Target, a eukaryotic EF-hand domain-containing protein: MAEQLMEEQIAEFKEAFSLFDKDGDGCITTKELGTVMRSLGQNPTEAELQDMINEVDADQNGTIDFSEFLNLMARKMKDTDSEEELREAFKVFDKDQNGFISAAELRHVMTNLGEKLTDEEVDEMIREADLDGDGQVNYEEFVRMMLAK

Starting binder, a 76-residue minibinder: PPPSAGDGRLTPEMALKFGVFAYRVRRAKSLAEVDRIYRETAANLRAESEAQFEILDPLMERVVRIRKRELRRMAQ

The site is a largely helical part of the target, where hydrophobic residues such as Phe90, Leu106, Met125 and Met146 are bordered by many acidic ones. The binder meets it mainly with helices 1 and 3, and every swap is made in the binder. All structures and binding changes here are computed predictions, not observations.

## Ala15Lys

Q: Ala15, in helix 1, rests against the target's Phe90. Imagine a mutant differing from the starting design only by Ala15Lys. How would its predicted affinity compare?

A: Far lower. No reliable bound arrangement emerges, probably because a long, charged side chain fits badly against the aromatic ring.

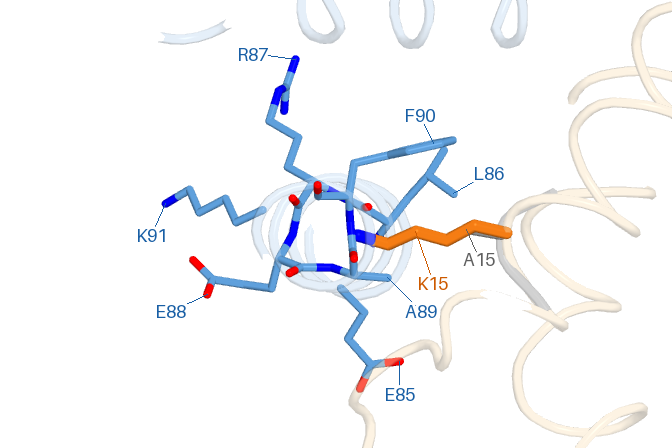
Ala15Lys overlaid on the earlier pose near Leu86, Ala89 and Phe90, with the old side chain gray, the new one orange and target residues blue. Dashes in these pictures mark polar contacts in a single prediction; the text counts only contacts that most of the models share.

## Pro58Thr

Q: Pro58, in helix 3, touches the target's Lys78. With Pro58Thr, would you expect a stronger or weaker binder?

A: Much stronger, by prediction, and this becomes the best design so far. Thr58 touches the target's Lys78, Asp79 and Ser82, and binder Ile55 gains a backbone hydrogen bond to Ser82, though Arg65 loses its salt bridge to target Asp79. Removing proline may let the helix settle closer.

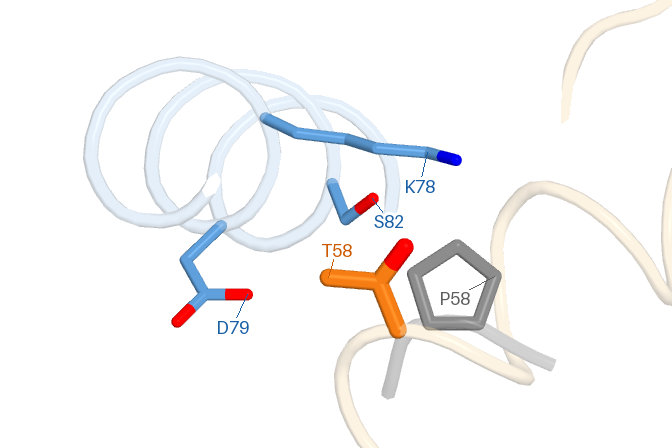
Pro58Thr with the target's Lys78, Asp79 and Ser82.

## Arg26Ile

Q: Arg26, in helix 1, forms a salt bridge with the target's Glu128 and a hydrogen bond to its Met145 backbone. Does Arg26Ile weaken predicted binding?

A: Yes, greatly. Ile26 finds no lasting partner. A short hydrocarbon can make neither polar interaction, which likely explains the drop.

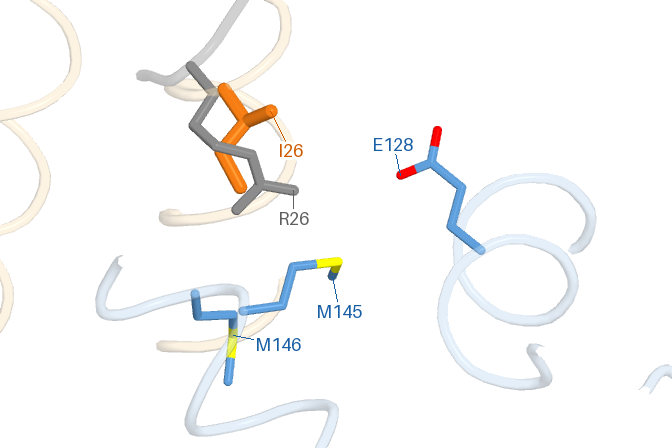
Arg26Ile with the target's Glu128, Met145 and Met146.

## Pro12Ser

Q: Pro12, early in helix 1, lies against the target's Val92 and Phe93. Is Pro12Ser a predicted gain, loss or neutral swap?

A: Neutral, so Pro12 stays. Serine keeps the Phe93 contact and gives up Val92, which apparently contributes little here.

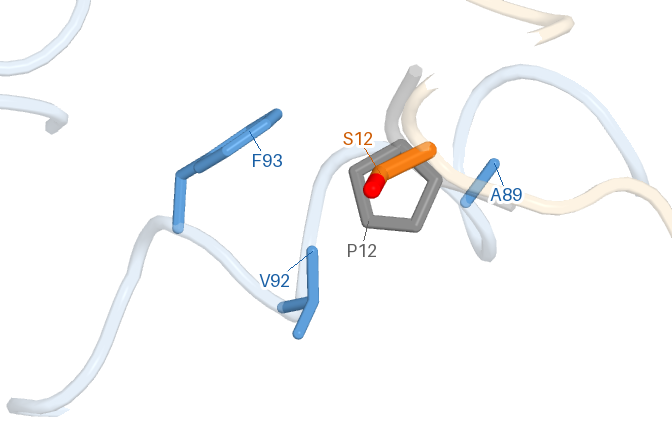
Pro12Ser with the target's Ala89, Val92 and Phe93.

## Val63Tyr

Q: Val63, in helix 3, only grazes the target's Met146. Does Val63Tyr improve predicted binding?

A: No, it is far worse. Tyr63 contacts the target's Leu147 and hydrogen-bonds to its backbone, but binder Ala15, Phe18 and Tyr23 lose touch with target Phe90, Met146 and Glu121, respectively. The bulky ring may push helix 1 out of place.

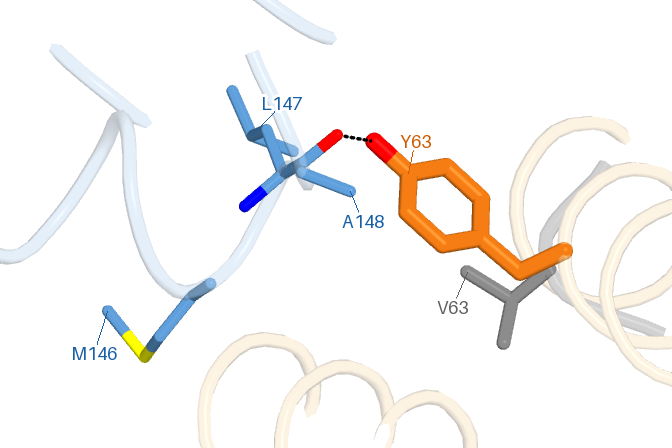
Val63Tyr with the target's Met146, Leu147 and Ala148.

## Tyr23Lys

Q: Tyr23, in helix 1, covers the target's Glu121, Glu124 and Met125 and hydrogen-bonds to Glu124. Is Tyr23Lys predicted to at least match the best design so far?

A: No, it falls far short, with no convincing complex. Lysine might seem suited to glutamates, but its charge presumably cannot replace a broad ring lying over Met125.

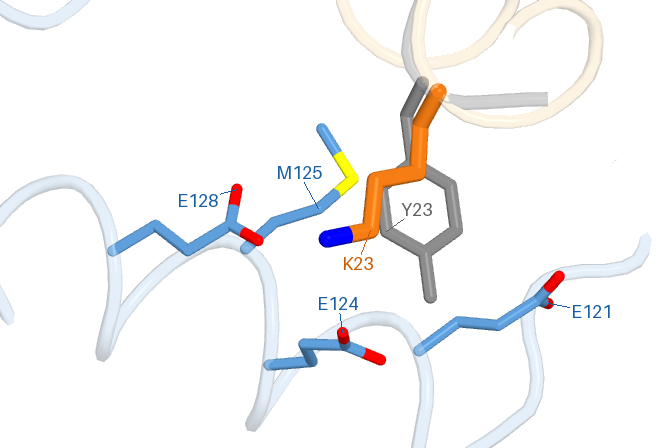
Tyr23Lys overlaid on the earlier pose, with the target's Glu121, Glu124, Met125 and Glu128.

## Leu16Glu

Q: Leu16, in helix 1, nestles among the target's Phe90, Phe93, Leu106, Val109, Met110 and Leu113. Imagine the Leu16Glu mutant. How would its predicted affinity compare?

A: Far lower, and its placement on the target becomes uncertain. Burying a negative charge among hydrophobic side chains is the likely cost.

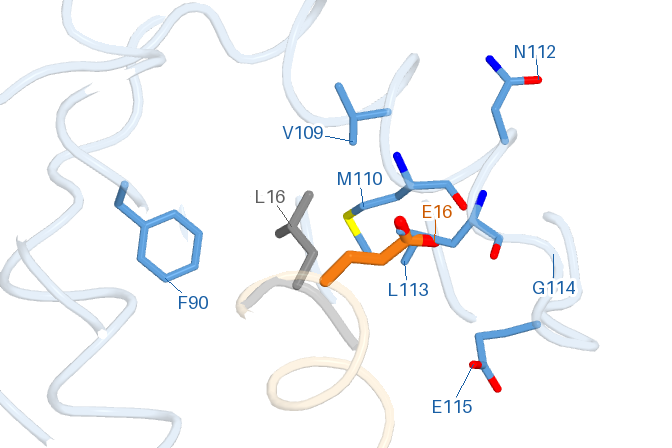
Leu16Glu overlaid on the earlier pose, with the target's Phe90, Val109, Met110 and Leu113.

## Thr11Asn

Q: Thr11, in the loop before helix 1, brushes the target's Ala89. With Thr11Asn, would you expect stronger or weaker binding?

A: Neither; the prediction is comparable, and Thr11 stays. Asparagine makes the same faint contact, suggesting that little depends on it.

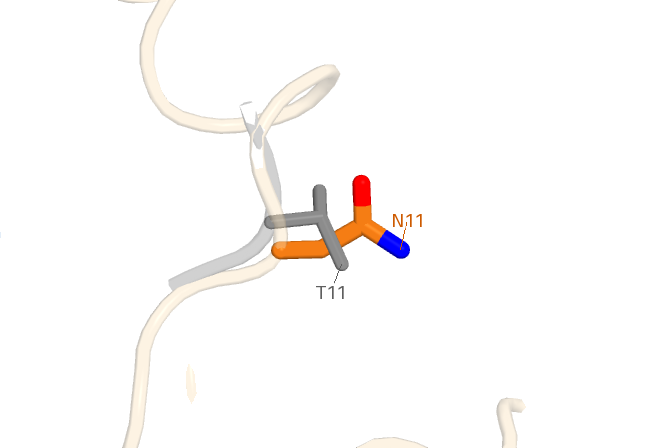
Thr11Asn, with no target residue close enough to draw.

## Arg26Met

Q: Arg26 pairs with the target's Glu128 and Met145 backbone. Does Arg26Met make a weaker binder in the prediction?

A: Yes, much weaker, with no dependable binding position. Methionine is long and flexible but, like isoleucine, uncharged. Arginine's charged, hydrogen-bonding tip seems to be what counts.

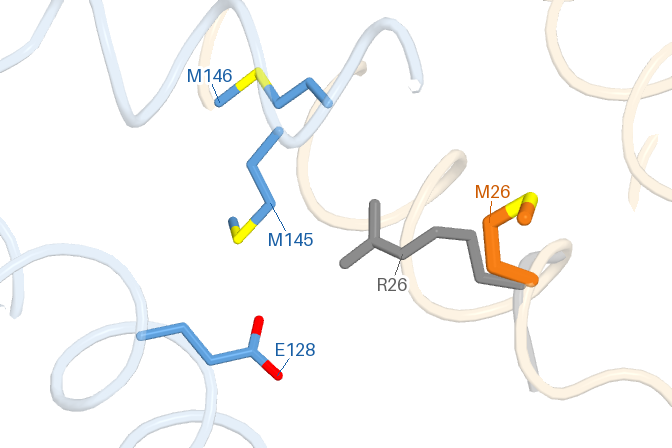
Arg26Met overlaid on the earlier pose, with the target's Glu128, Met145 and Met146.

## Gly19Trp

Q: Gly19, in helix 1, scarcely reaches the target's Met125 and Met146. Would you label Gly19Trp a gain, loss or neutral for predicted binding?

A: A gain, and it becomes the best design so far. Trp19 contacts the target's Leu106, Met110, Met125, Ala129, Phe142 and Met146, while binder Leu16 gives up Leu106. The large ring appears to fill a hydrophobic pocket that glycine leaves empty.

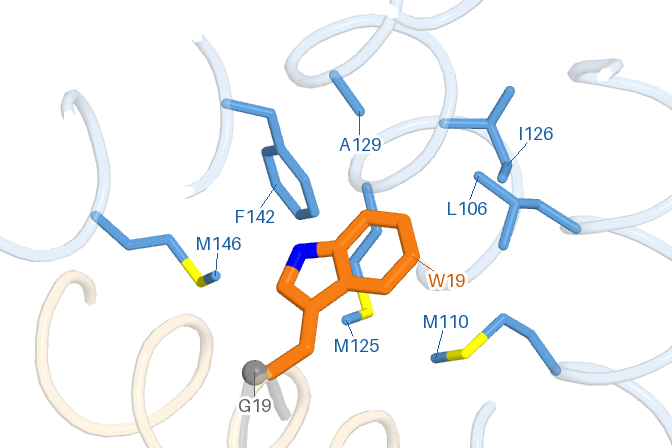
Gly19Trp with the target's Leu106, Met110, Met125, Ala129, Phe142 and Met146.

## Tyr23Trp

Q: Tyr23 lies over the target's Glu121, Glu124 and Met125, hydrogen-bonding to Glu124. Does Tyr23Trp raise predicted binding?

A: No, it stays about the same, and tyrosine is kept. Tryptophan covers the same residues and hydrogen-bonds to target Glu128 instead. Given the lysine result, an aromatic ring looks like the shared requirement.

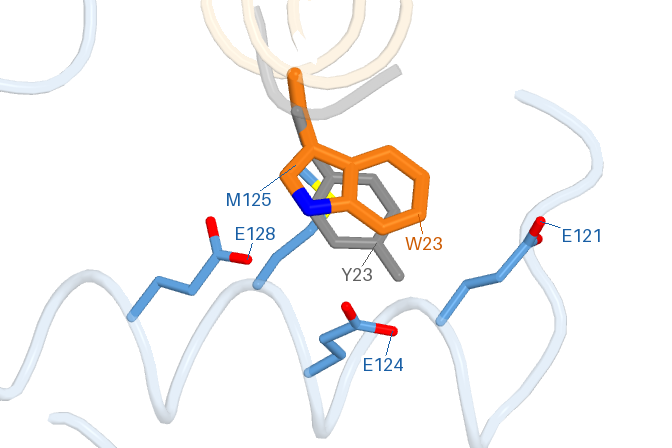
Tyr23Trp with the target's Glu121, Glu124, Met125 and Glu128.

## Arg24Lys

Q: Arg24, in helix 1, makes a salt bridge and a backbone hydrogen bond with the target's Glu115. You need predicted binding at least equal to the best design so far. Does Arg24Lys clear that bar?

A: Yes, it matches it, though arginine is kept. Lys24 only skims the target's Glu115 and Leu117, so those polar links seem dispensable, at least while the positive charge remains.

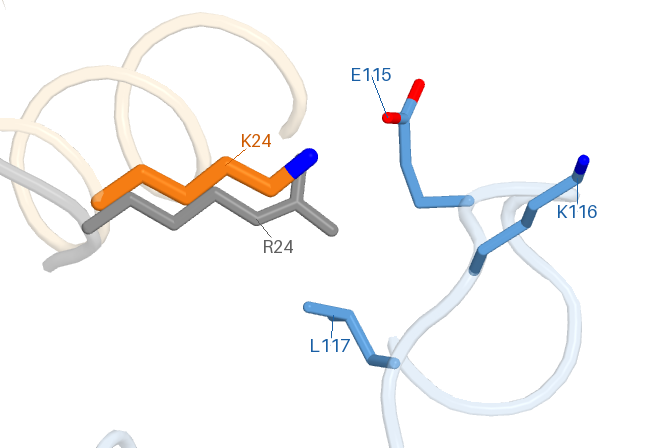
Arg24Lys with the target's Glu115, Lys116 and Leu117.

## Leu10Asn

Q: Leu10, in the loop before helix 1, leans on the target's Glu85 and Leu86. Imagine changing only Leu10Asn. How would predicted affinity compare?

A: Lower. Asn10 holds no steady contact, and binder Lys17 slips off the target's Leu113 and Glu115. The leucine probably supplies a hydrophobic anchor that a small amide cannot.

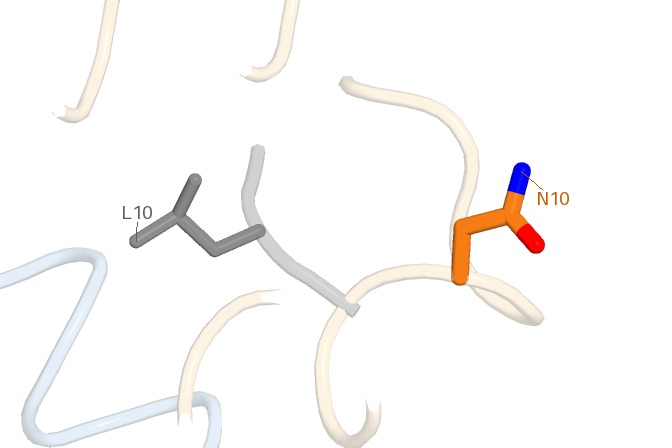
Leu10Asn, with the old binder overlaid on the new pose and no target residue close enough to draw.

## Lys17Arg

Q: Lys17, in helix 1, runs alongside the target's Leu113 and Glu115. Would you expect Lys17Arg to bind more strongly or more weakly?

A: Neither, by prediction, so Lys17 stays. Arginine keeps both contacts and adds a salt bridge to Glu115, which may be too exposed to water to add much.

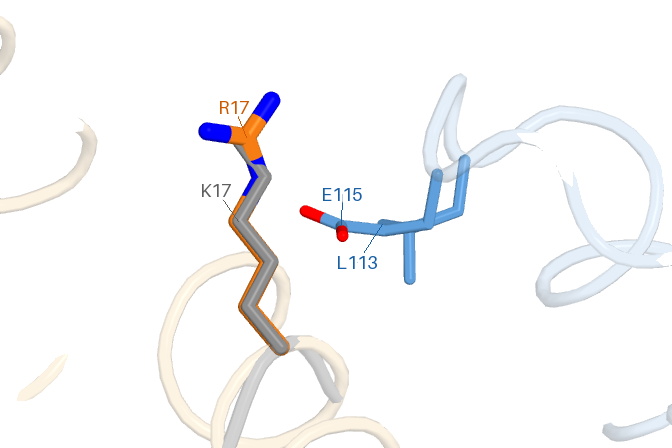
Lys17Arg with the target's Leu113 and Glu115.

## Lys17Leu

Q: Starting again from Lys17, beside the target's Leu113 and Glu115, does Lys17Leu weaken predicted binding?

A: No, it is essentially unchanged, and the swap is not kept. Leucine touches the same residues. With lysine, arginine and leucine all comparable, charge appears optional here.

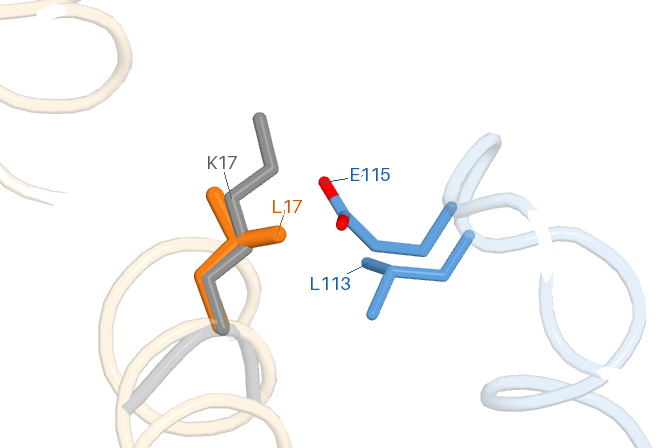
Lys17Leu with the target's Leu113 and Glu115.

## Phe18Ile

Q: Phe18, in helix 1, contacts the target's Leu86, Met146 and Leu147. Is Phe18Ile a predicted gain, loss or neutral swap?

A: Neutral, and phenylalanine stays. Ile18 retains only Leu86. Shifts along helix 3, including a restored salt bridge from binder Arg65 to target Asp79, may offset the lost packing.

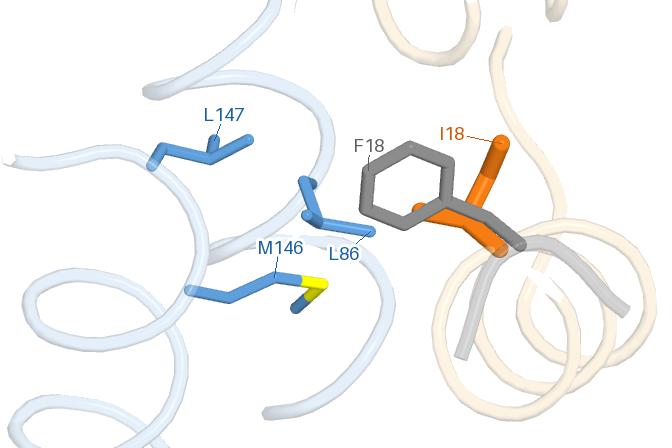
Phe18Ile with the target's Leu86, Met146 and Leu147.

## Ala51Glu

Q: The binder's Ala51, in helix 3, has no lasting contact with the target. Does Ala51Glu improve predicted binding?

A: Yes, it goes up, and this becomes the best design so far. Glu51 has no lasting target contact either. Elsewhere, binder Leu10 and Thr58 pick up target Ala89 and Ser82, respectively, while binder Ile55 loses its hydrogen bond to Ser82. These small shifts do not clearly explain the gain.

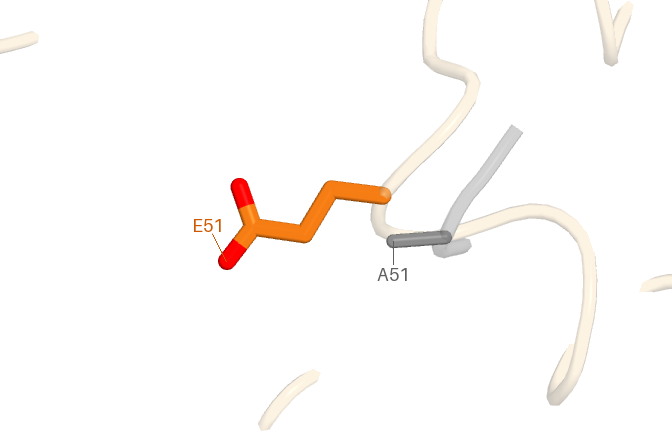
Ala51Glu, with no target residue close enough to draw.

## Trp19Asn

Q: Trp19 sits among the target's Phe90, Leu106, Met110, Met125, Ala129, Phe142 and Met146. Is Trp19Asn predicted to do at least as well as the best design so far?

A: No, it falls far short, yielding no trustworthy complex. Asparagine gives up the ring's packing and, unlike the original glycine, would put a polar side chain into the hydrophobic pocket, a likely added penalty.

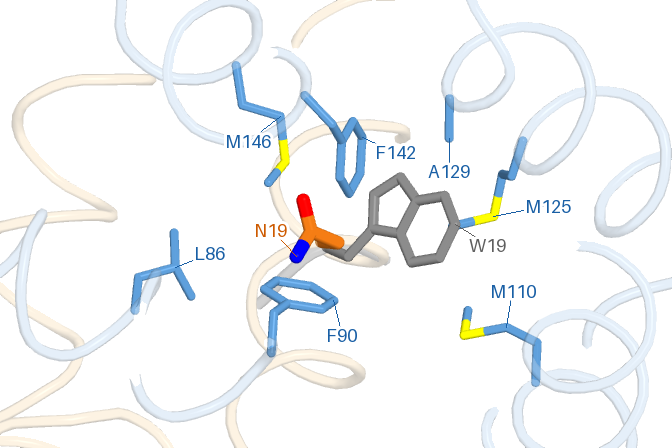
Trp19Asn overlaid on the earlier pose, with the target's Phe90, Met110, Met125, Phe142 and Met146.

## What this target wants

The best design overall carries Pro58Thr, Gly19Trp and Ala51Glu. It is predicted to bind far better than the starting design, with a confidently modelled interface.

Final sequence: PPPSAGDGRLTPEMALKFWVFAYRVRRAKSLAEVDRIYRETAANLRAESEEQFEILDTLMERVVRIRKRELRRMAQ

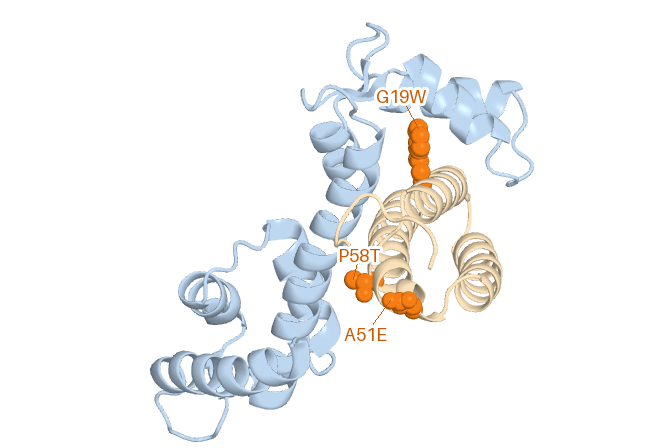
The final complex, with the target pale blue, the binder pale orange and the side chains changed from the start as orange spheres.

The predictions favor a hydrophobic face on binder helix 1: small Ala15 against target Phe90, Leu16 in the cluster around it, and a large tryptophan at 19 filling the neighboring pocket. Leu10 extends this packing from the loop. Toward the target's acidic rim, they favor an aromatic ring at binder position 23 and arginine at 26, paired with target Glu128.

In helix 3, the predictions prefer threonine to proline at 58, valine to tyrosine at 63 and, for unclear reasons, glutamate to alanine at 51. Binder positions 11, 12, 17, 18 and 24 tolerate the swaps tried. The predictions argue against charge at 15 or 16, a small polar side chain at 10 or 19, lysine in place of the ring at 23, and a hydrophobic replacement for Arg26.